User: The target is the CRISPR-associated endoribonuclease Cas2: MRVIVMFDLPVTTSKHMRTYRLFRKWLIETGFVMMQESIYSKIVLNPSAARFLIAQLKAREVNDGLIQALIITEKQFSSIEFIIGQIKSDTINDMRRLVII

The starting antibody Fv, numbered sequentially along each chain, is: VH: DVQLQESGPSLVKPSQTLSLTCSVTGDSVTSRLYSWIRKFPGNRLEYMGYVDYDGDSYYNPSLKSRISITRDTSKNQYYLDLNSVTTEDTATYYCANGINKYWGQGTLVTVSA VL: DIVLTQSPATLSVTPGNSVSLSCRASQSVIDFLHWYQQKSHESPRLLIKYADTRESGIPSRFRGRGRGTRFRLSINSVETEDFGMYFCQQSNDPPLTFGGGTKLEIK

Predicted starting complex, target first:
């Protein structure tokens, strides 16, 4: 199963930009993998591990913007429809890979 | 503000079950993790376990066969049951919320014949 | 379990002097390392969260630093009210674990 984190954080001040960079760095360091800009996922062993991870997000107290989390099964994750584009196994390391706008 | 308060007996006999209540105000017991932590004589702290916001419990493996942590959402309380206690379970017991931002005042429980 | 090793076990200091307390983790806890003060007959009090962030109401003489496996708590110009036990705690992985503590006492 996976935890999906989706966020929209302000980037209008130097403090906002620092908060954004630190939050994103923290996600990567804790084992989240970027699915697309501002949407990250982490594989977890069971529902209790998922809820512990969400508790860690809540304890971080990022105070501006929006952060949402969703717990899904691997079956639900595998049913993601690609309307355009494809997942690449190495998307974390290629910041130029696209989101079609 | 969030406040936590432990209640229960201060003396328990060996082989009995230690039962404690934590009363929570200022937050819902369903909004985050709620934990039990104990401090032994000699200043060693042990994290015993938690009940999560979905009502499932995690137990420290060292206690797994003896511990139960449950909650009552209508009373905004959660509970510790520790079975088959010995004198080695003598400690100060704390309830704590989240990843330990708020703590109760602690209650000393002595296990003695 | 992630083991936290605090050193020294006891630290004697004259008020007005500065001290530094160590906490070492057996594996990386990133910045999920917190510092608590506990005085006699009181509950633990959160001082520093996430390695370097002071909790509201904590005096600026308390400073935390570190990341990964090595962490320090500094107390500049120790005051008489600062004597007591200091614990580090990690929240990276369950079970949450505490260090063995450092006793700060008057010299």
């Amino acid at each position: 199963m996976r935890v999906i984190v989706m966020f929209d954080l302000p980037v209008t001040t130097s403090k906002h930009m620092r908060t954004y960079r630190l939050f994103r760095k923290w996600l990567i360091e804790t084992g989240f993998v970027m699915m697309q800009e501002s949407i990250y996922s982490k594989i977890v062993l069971n529902p209790s591990a998922a809820r512990f991870l969400i508790a860690q997000l809540k304890a971080r107290e990022v105070n501006d913007g929006l952060i949402q989390a969703l717990i899904i099964t691997e079956k639900q994750f595998s049913s993601i429809e690609f309307i355009i584009g494809q997942i690449k196994s190495d998307t974390i390391n290629d910041m130029r890979r696209l989101v079609i706008i | 503000d969030v406040q936590l308060q432990e209640s229960g007996p201060s003396l328990v006999k060996p082989s009995q079950t230690l039962s404690l209540t934590c009363s929570v105000t200022g937050d819902s017991v369903t909004s985050r993790l709620y934990s039990w932590i104990r401090k032994f004589p000699g200043n060693r702290l042990e994290y015993m376990g938690y009940v999560d916001y979905d009502g499932d419990s995690y137990y420290n493996p060292s206690l797994k066969s003896r511990i139960s942590i449950t909650r009552d959402t209508s009373k905004n309380q959660y509970y510790l049951d520790l079975n088959s206690v010995t004198t080695e379970d003598t400690a100060t017991y704390y309830c704590a919320n989240g990843i330990n931002k708020y703590w109760g005042q602690g209650t000393l429980v002595t296990v003695s014949a | 379990d992630i083991v936290l090793t605090q050193s020294p076990a006891t630290l004697s200091v004259t008020p007005g002097n500065s001290v530094s307390l160590s906490c070492r983790a057996s594996q990386s806890v990133i910045d999920f390392l917190h510092w608590y003060q506990q005085k006699s007959h009181e509950s633990p009090r959160l001082l520093i969260k996430y390695a370097d962030t002071r909790e509201s109401g904590i005096p600026s003489r308390f400073r935390g630093r570190g990341r990964g496996t090595r962490f320090r708590l500094s107390i500049n110009s120790v005051e008489t009210e600062d004597f007591g036990m200091y614990f580090c705690q990690q929240s990276n992985d369950p079970p949450l674990t505490f260090g063995g503590g450092t006793k700060l006492e008057i010299k």

Model: All structures and binding effects here are computed predictions, and none is measured.

User: Would light-chain Phe32→Tyr count as affinity-maturing?

Model: No, predicted affinity stays flat. In CDR-L1, Phe32 rests against target Trp26 and Thr30. Tyrosine hydrogen-bonds to both and reaches target Gln56, but light-chain Ile30 loses Thr30, so the changes may cancel. The starting design remains the baseline.

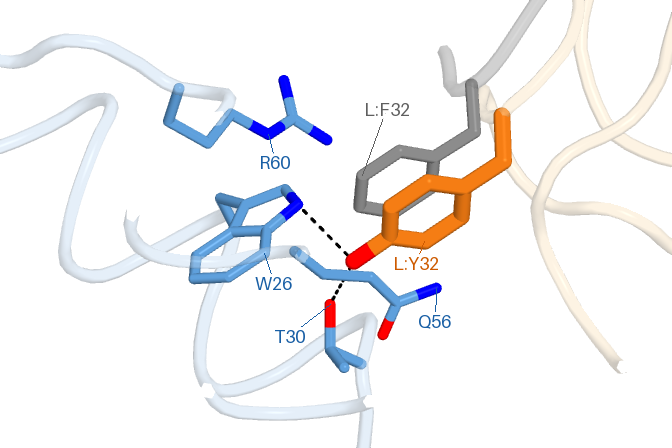
Light-chain Phe32→Tyr near target Trp26, Thr30 and Gln56, with the old side chain gray, the new one orange and target residues blue. Here and below, any dashes link polar atoms that lie close in one sampled model; the text follows the consensus of the predictions, so the two can differ.

User: Weaker or stronger with light-chain Ser91→Thr?

Model: Stronger in the prediction, and this becomes the baseline. Either residue at this CDR-L3 position hydrogen-bonds through its backbone to target Gln56, so the contacts don't explain the gain.

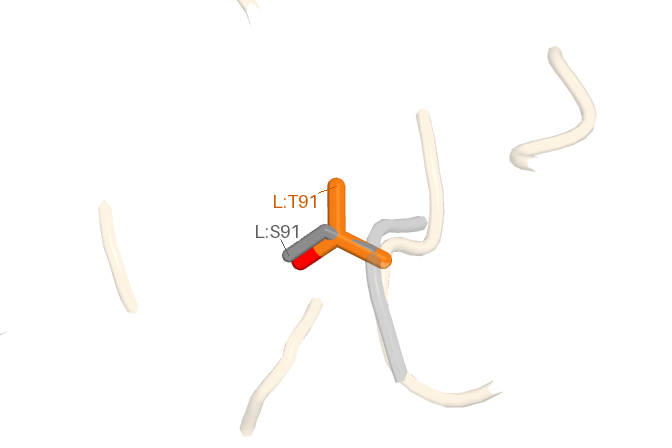
Light-chain Ser91→Thr, with no target residue near enough to draw.

User: Do heavy-chain Asp54→Glu and light-chain Ile30→Glu leave binding unchanged?

Model: No, predicted binding goes down. In CDR-H2, Glu54 still touches target Arg51 but lacks aspartate's salt bridge. In CDR-L1, Glu30 gives up isoleucine's packing on target Glu29 and Thr30 and sits close to Glu29's negative charge. Either substitution could be responsible, and neither is kept.

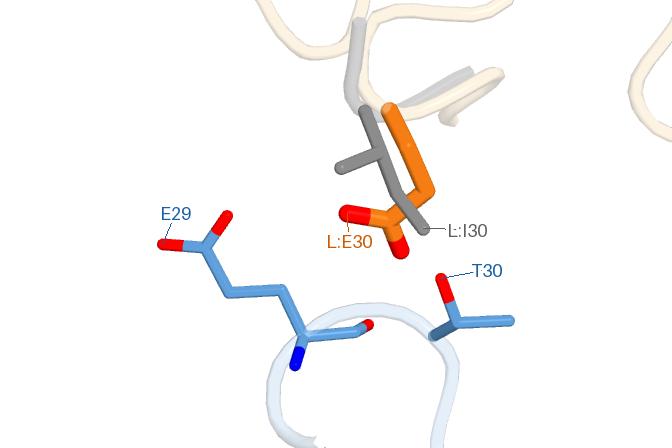
Light-chain Ile30→Glu beside target Glu29 and Thr30.

User: Is the variant with heavy-chain Leu33→Pro plus light-chain Asp31→Tyr and Leu96→Met stronger than the baseline?

Model: No, it is predicted to be far weaker, with no reliable bound structure. In the baseline, both leucines lie against target Phe52, and Asp31 pairs with target Arg60. Proline may distort CDR-H1, and tyrosine cannot form that salt bridge, but the effects are inseparable.

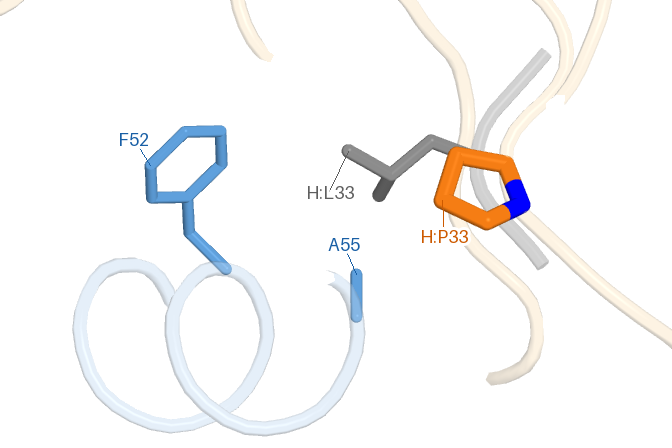
Heavy-chain Leu33→Pro laid onto the earlier design's pose, near target Phe52 and Ala55.

User: Would heavy-chain Tyr53→Phe and Asp54→Lys with light-chain Asn92→Leu mature affinity?

Model: Yes, predicted affinity rises, and all three join the baseline. Phe53 keeps the ring's contact with target Arg51 and Ile54, while Leu92 keeps the backbone hydrogen bond to target Gln56. Lys54 touches Arg51 without aspartate's salt bridge, suggesting that this pairing is dispensable. The contacts offer no clear source for the gain.

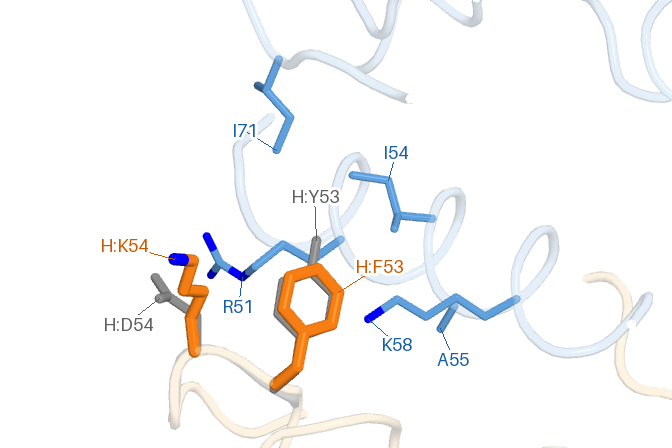
Heavy-chain Tyr53→Phe and Asp54→Lys near target Arg51 and Ile54.

User: Weaker or stronger with heavy-chain Ile99→Leu plus light-chain Phe32→Tyr and Leu92→Arg?

Model: Neither, by prediction, so the baseline stands. In CDR-H3, Leu99 retains target Gln56 but loses Ala55 and Ala59. Tyr32 turns packing on target Thr30 into a hydrogen bond. Arg92 preserves the bond to Gln56, which needs only its backbone.

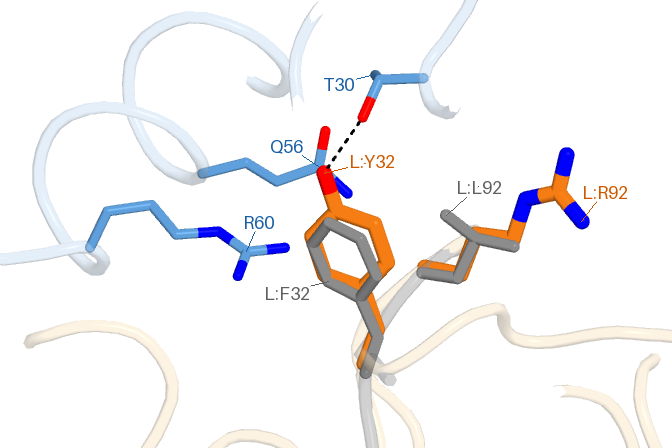
Light-chain Phe32→Tyr and Leu92→Arg near target Thr30, Gln56 and Arg60.

User: Is binding unchanged by heavy-chain Tyr50→Phe and Asp52→Trp?

Model: No, predicted binding falls sharply, and no dependable complex emerges. Baseline Tyr50 sits against target Phe52, and Asp52 forms a salt bridge with target Arg51. Tryptophan removes that charge and may crowd the site, though the loss of tyrosine's hydroxyl could also matter.

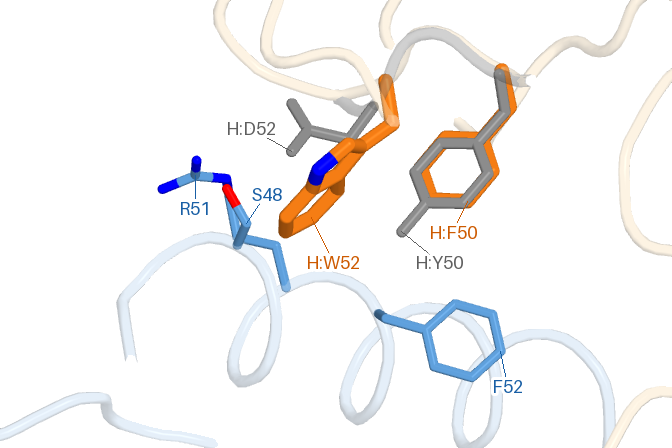
Heavy-chain Tyr50→Phe and Asp52→Trp laid onto the earlier design's pose, near target Arg51 and Phe52.

User: Does heavy-chain Ile99→Leu with light-chain Phe32→Glu outdo the baseline?

Model: Yes, it is modelled as stronger, and both carry forward. Leu99 holds target Gln56 and Ala59 but loses Ala55. Glu32 trades packing on target Thr30 and Gln56 for a hydrogen bond to Trp26 and a salt bridge with Arg60. Light-chain Tyr50 gains contacts with target Ala59 and the Arg60 backbone, and light-chain Asp52 now pairs with target Arg18. Matching these positive charges plausibly helps, although neither substitution is tested alone.

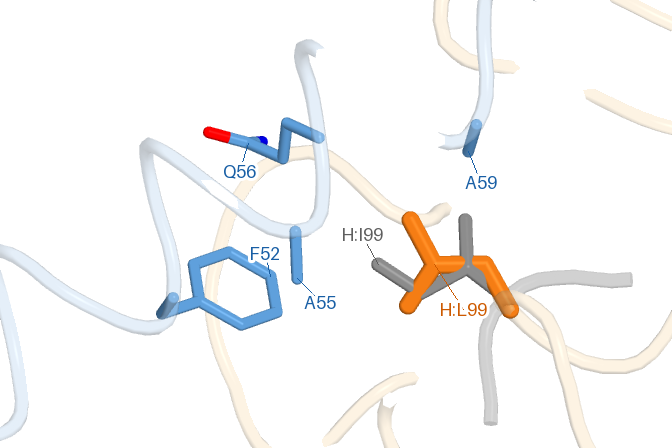
Heavy-chain Ile99→Leu near target Phe52, Ala55, Gln56 and Ala59.

User: Would heavy-chain Leu33→Lys be affinity-maturing?

Model: No, it severely erodes predicted affinity, leaving no trustworthy pose. Leucine covers target Phe52 and Ala55, a nonpolar patch where burying a charge is probably costly. This substitution stands alone, so the position itself appears important.

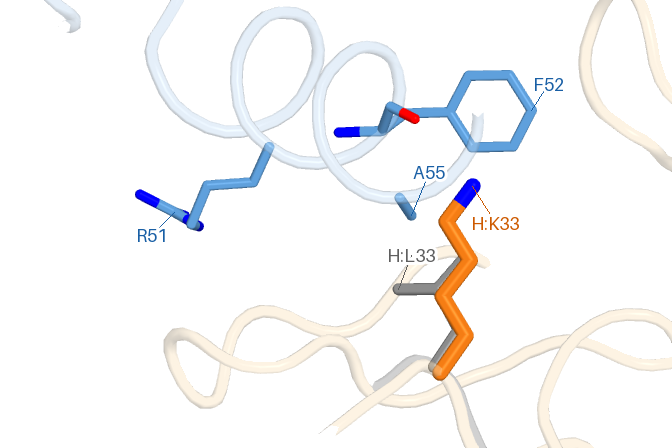
Heavy-chain Leu33→Lys laid onto the earlier design's pose, near target Arg51, Phe52 and Ala55.

User: Weaker or stronger with light-chain Asp31→Lys, Glu32→Val and Asp93→Ala?

Model: Much weaker, as computed. Both CDR-L1 salt bridges to target Arg60 vanish: Lys31 finds no lasting partner, and Val32 only grazes the target, losing the bond to Trp26. Light-chain Tyr50 also loses its backbone hydrogen bonds. Position 93 hardly meets the target either way, so the acids near Arg60 are the likelier cause.

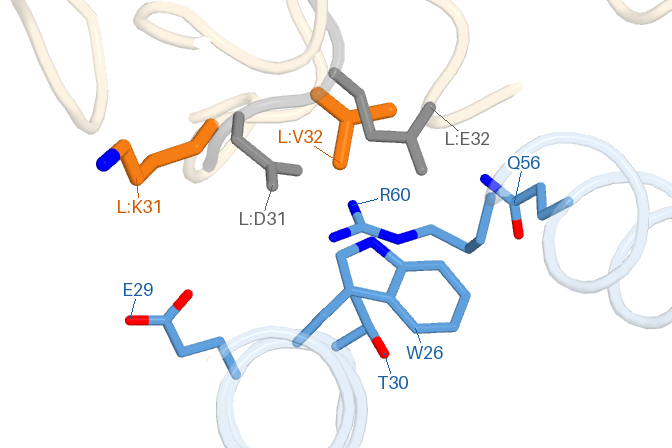
Light-chain Asp31→Lys and Glu32→Val near target Trp26, Glu29 and Arg60.

User: Does heavy-chain Phe53→Tyr leave binding as it is?

Model: Yes, predicted binding is about the same. Either ring lies against target Arg51 and Ile54, so the hydroxyl seems unimportant. Phe53 stays.

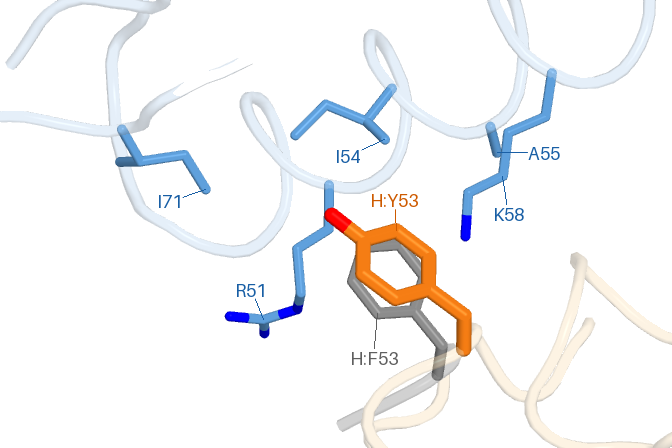
Heavy-chain Phe53→Tyr beside target Arg51 and Ile54.

User: Is the heavy-chain Ser31→Gly variant a stronger binder than the baseline?

Model: No, it is predicted to be equivalent, and serine stays. This CDR-H1 residue hydrogen-bonds to target Lys58 through its backbone, which glycine can do too.

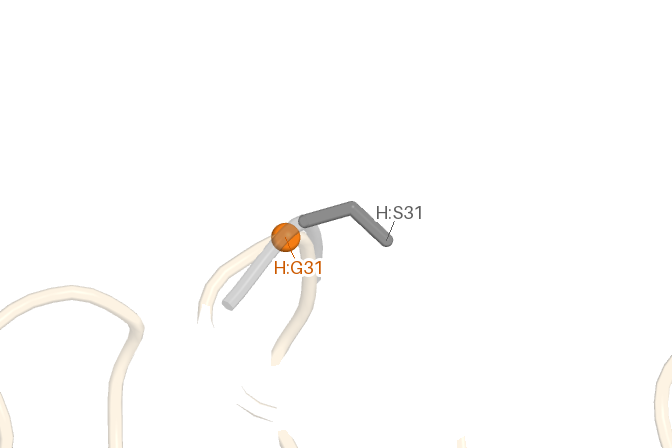
Heavy-chain Ser31→Gly, with no target residue within drawing range.

User: Would light-chain Asp52→Tyr and Thr91→Tyr mature affinity?

Model: No, they erode predicted affinity. In CDR-L2, Tyr52 forfeits the salt bridge with target Arg18. Tyr91 keeps its backbone bond and adds packing on target Phe52 and Gln56, but heavy-chain Leu99 loses Gln56. The new ring may simply displace an existing contact.

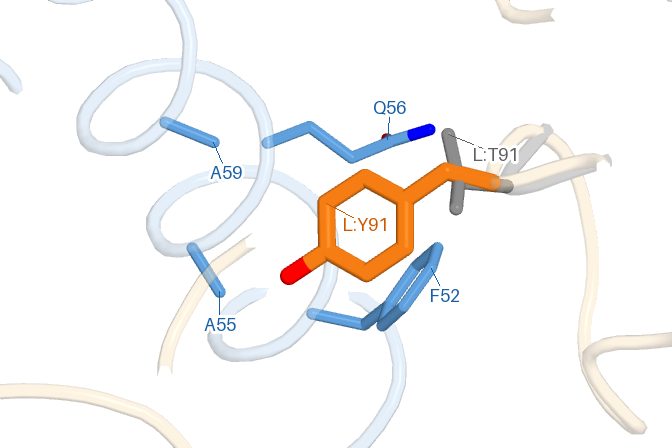
Light-chain Thr91→Tyr near target Phe52 and Gln56.

User: Weaker or stronger with light-chain Tyr50→Arg and Asp93→Asn?

Model: Neither in the model, so the baseline holds. Arg50 keeps the hydrogen bond to target Ala59's backbone and gains a salt bridge with Glu61, but loses the bond to Arg60's backbone and sits near its positive charge. Light-chain Asp52 also loses target Arg18, and Asn93 has no persistent contact. Gains and losses may balance.

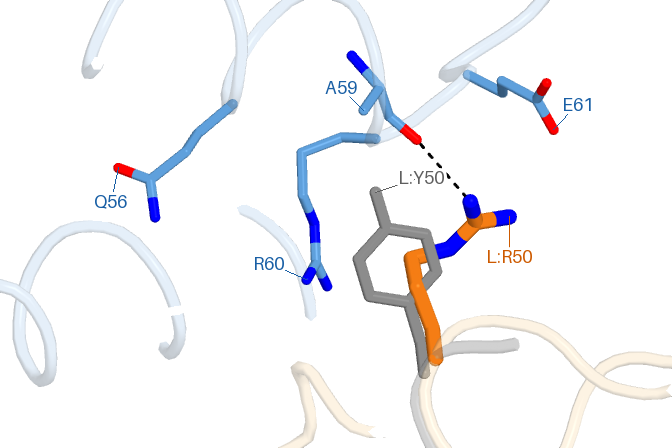
Light-chain Tyr50→Arg near target Ala59, Arg60 and Glu61.

User: Do light-chain Ile30→Leu, Asp31→Tyr and Leu92→Ile leave binding unchanged?

Model: No, predicted binding drops. Leu30 only brushes target Glu29 and Thr30, and Ile92 loses the backbone bond to target Gln56. Tyr31 lies against target Trp26 and Glu29 and bonds to Trp26's backbone, but neither it nor light-chain Glu32 now pairs with Arg60. The new aromatic contacts apparently cannot offset these combined losses.

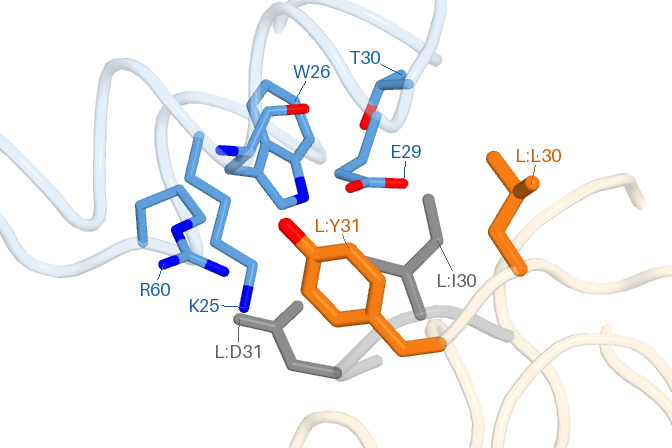
Light-chain Ile30→Leu and Asp31→Tyr near target Trp26, Glu29, Thr30 and Arg60.

User: Is the variant with light-chain Asp31→Trp and Asp52→Tyr stronger than the baseline?

Model: No, it is predicted to be weaker. Trp31 spreads over target Lys25, Trp26 and Glu29 but gives up Arg60, while Tyr52 gives up target Arg18. Light-chain Tyr50 loosens its hold too. Aromatic bulk seems a poor replacement for this pair of acids.

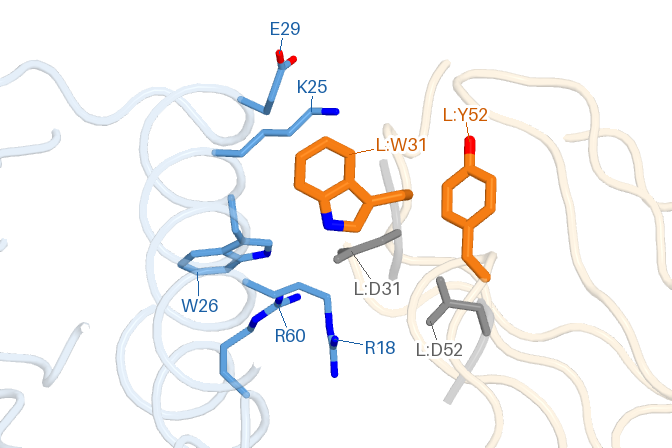
Light-chain Asp31→Trp and Asp52→Tyr near target Arg18, Lys25, Trp26, Glu29 and Arg60.

User: Would light-chain Tyr50→Met count as affinity-maturing?

Model: No, computed affinity stays level, and tyrosine remains. Methionine still lies against target Arg60 but makes no hydrogen bonds to the Ala59 and Arg60 backbone, suggesting those bonds contribute little overall.

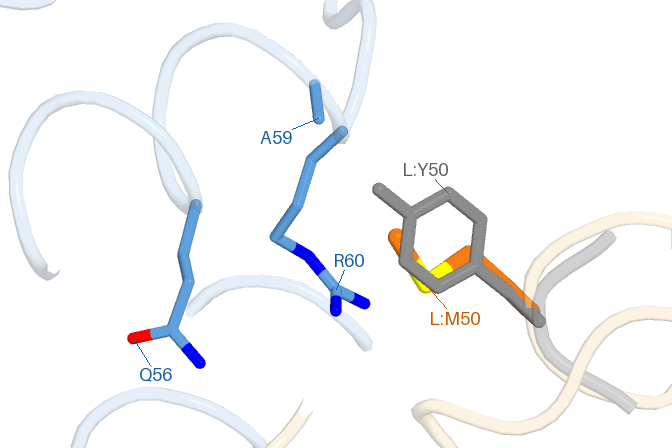
Light-chain Tyr50→Met near target Ala59 and Arg60.

User: Weaker or stronger with heavy-chain Ser31→Gly plus light-chain Tyr50→Trp and Asp93→Pro?

Model: Weaker, by prediction. Gly31, tolerated alone, now loses its bond to target Lys58. Trp50 covers target Ala59 and Arg60 without hydrogen bonds, Pro93 makes no stable contact, and light-chain Asp52 loses target Arg18. Tryptophan's bulk or proline's rigidity may shift the fit, but neither is isolated.

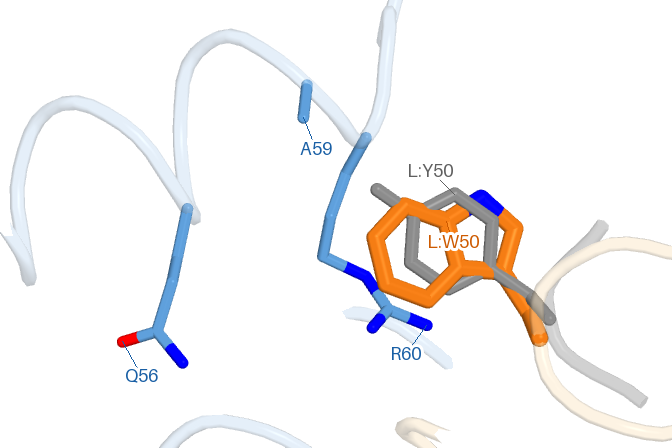
Light-chain Tyr50→Trp near target Ala59 and Arg60.

User: Which design is best overall, and what does this target want?

Model: The best carries heavy-chain Tyr53→Phe, Asp54→Lys and Ile99→Leu with light-chain Phe32→Glu, Ser91→Thr and Asn92→Leu. It is predicted to bind far better than the start, with a confidently modelled interface: VH: DVQLQESGPSLVKPSQTLSLTCSVTGDSVTSRLYSWIRKFPGNRLEYMGYVDFKGDSYYNPSLKSRISITRDTSKNQYYLDLNSVTTEDTATYYCANGLNKYWGQGTLVTVSA VL: DIVLTQSPATLSVTPGNSVSLSCRASQSVIDELHWYQQKSHESPRLLIKYADTRESGIPSRFRGRGRGTRFRLSINSVETEDFGMYFCQQTLDPPLTFGGGTKLEIK

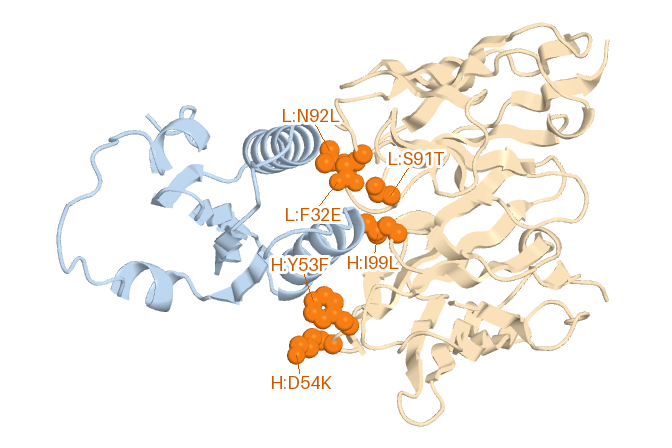
The whole final complex, with the target pale blue, the binder pale orange and side chains that differ from the start as orange spheres.

The predictions favor nonpolar cover for target Phe52, supplied by heavy-chain Leu33 and Tyr50 and light-chain Pro94 and Leu96. They also favor acids facing the target's arginines: light-chain Asp31 and Glu32 at Arg60, heavy-chain Asp52 and Asp56 at Arg51, and, less certainly, light-chain Asp52 at Arg18. Heavy-chain Lys101 and light-chain Lys49 meet target Glu61, and light-chain Arg67 meets Glu29, though these pairings go untested.

Light-chain 91 does better with threonine than serine. There is latitude at heavy-chain 53 for phenylalanine or tyrosine, at heavy-chain 31 for glycine, and at light-chain 50 for methionine or arginine.

The predictions argue most directly against lysine at heavy-chain 33. Evidence from combined substitutions also discourages an acid at light-chain 30 beside target Glu29, stripping the acids that face Arg60, and replacing either chain's Asp52 with a bulky aromatic.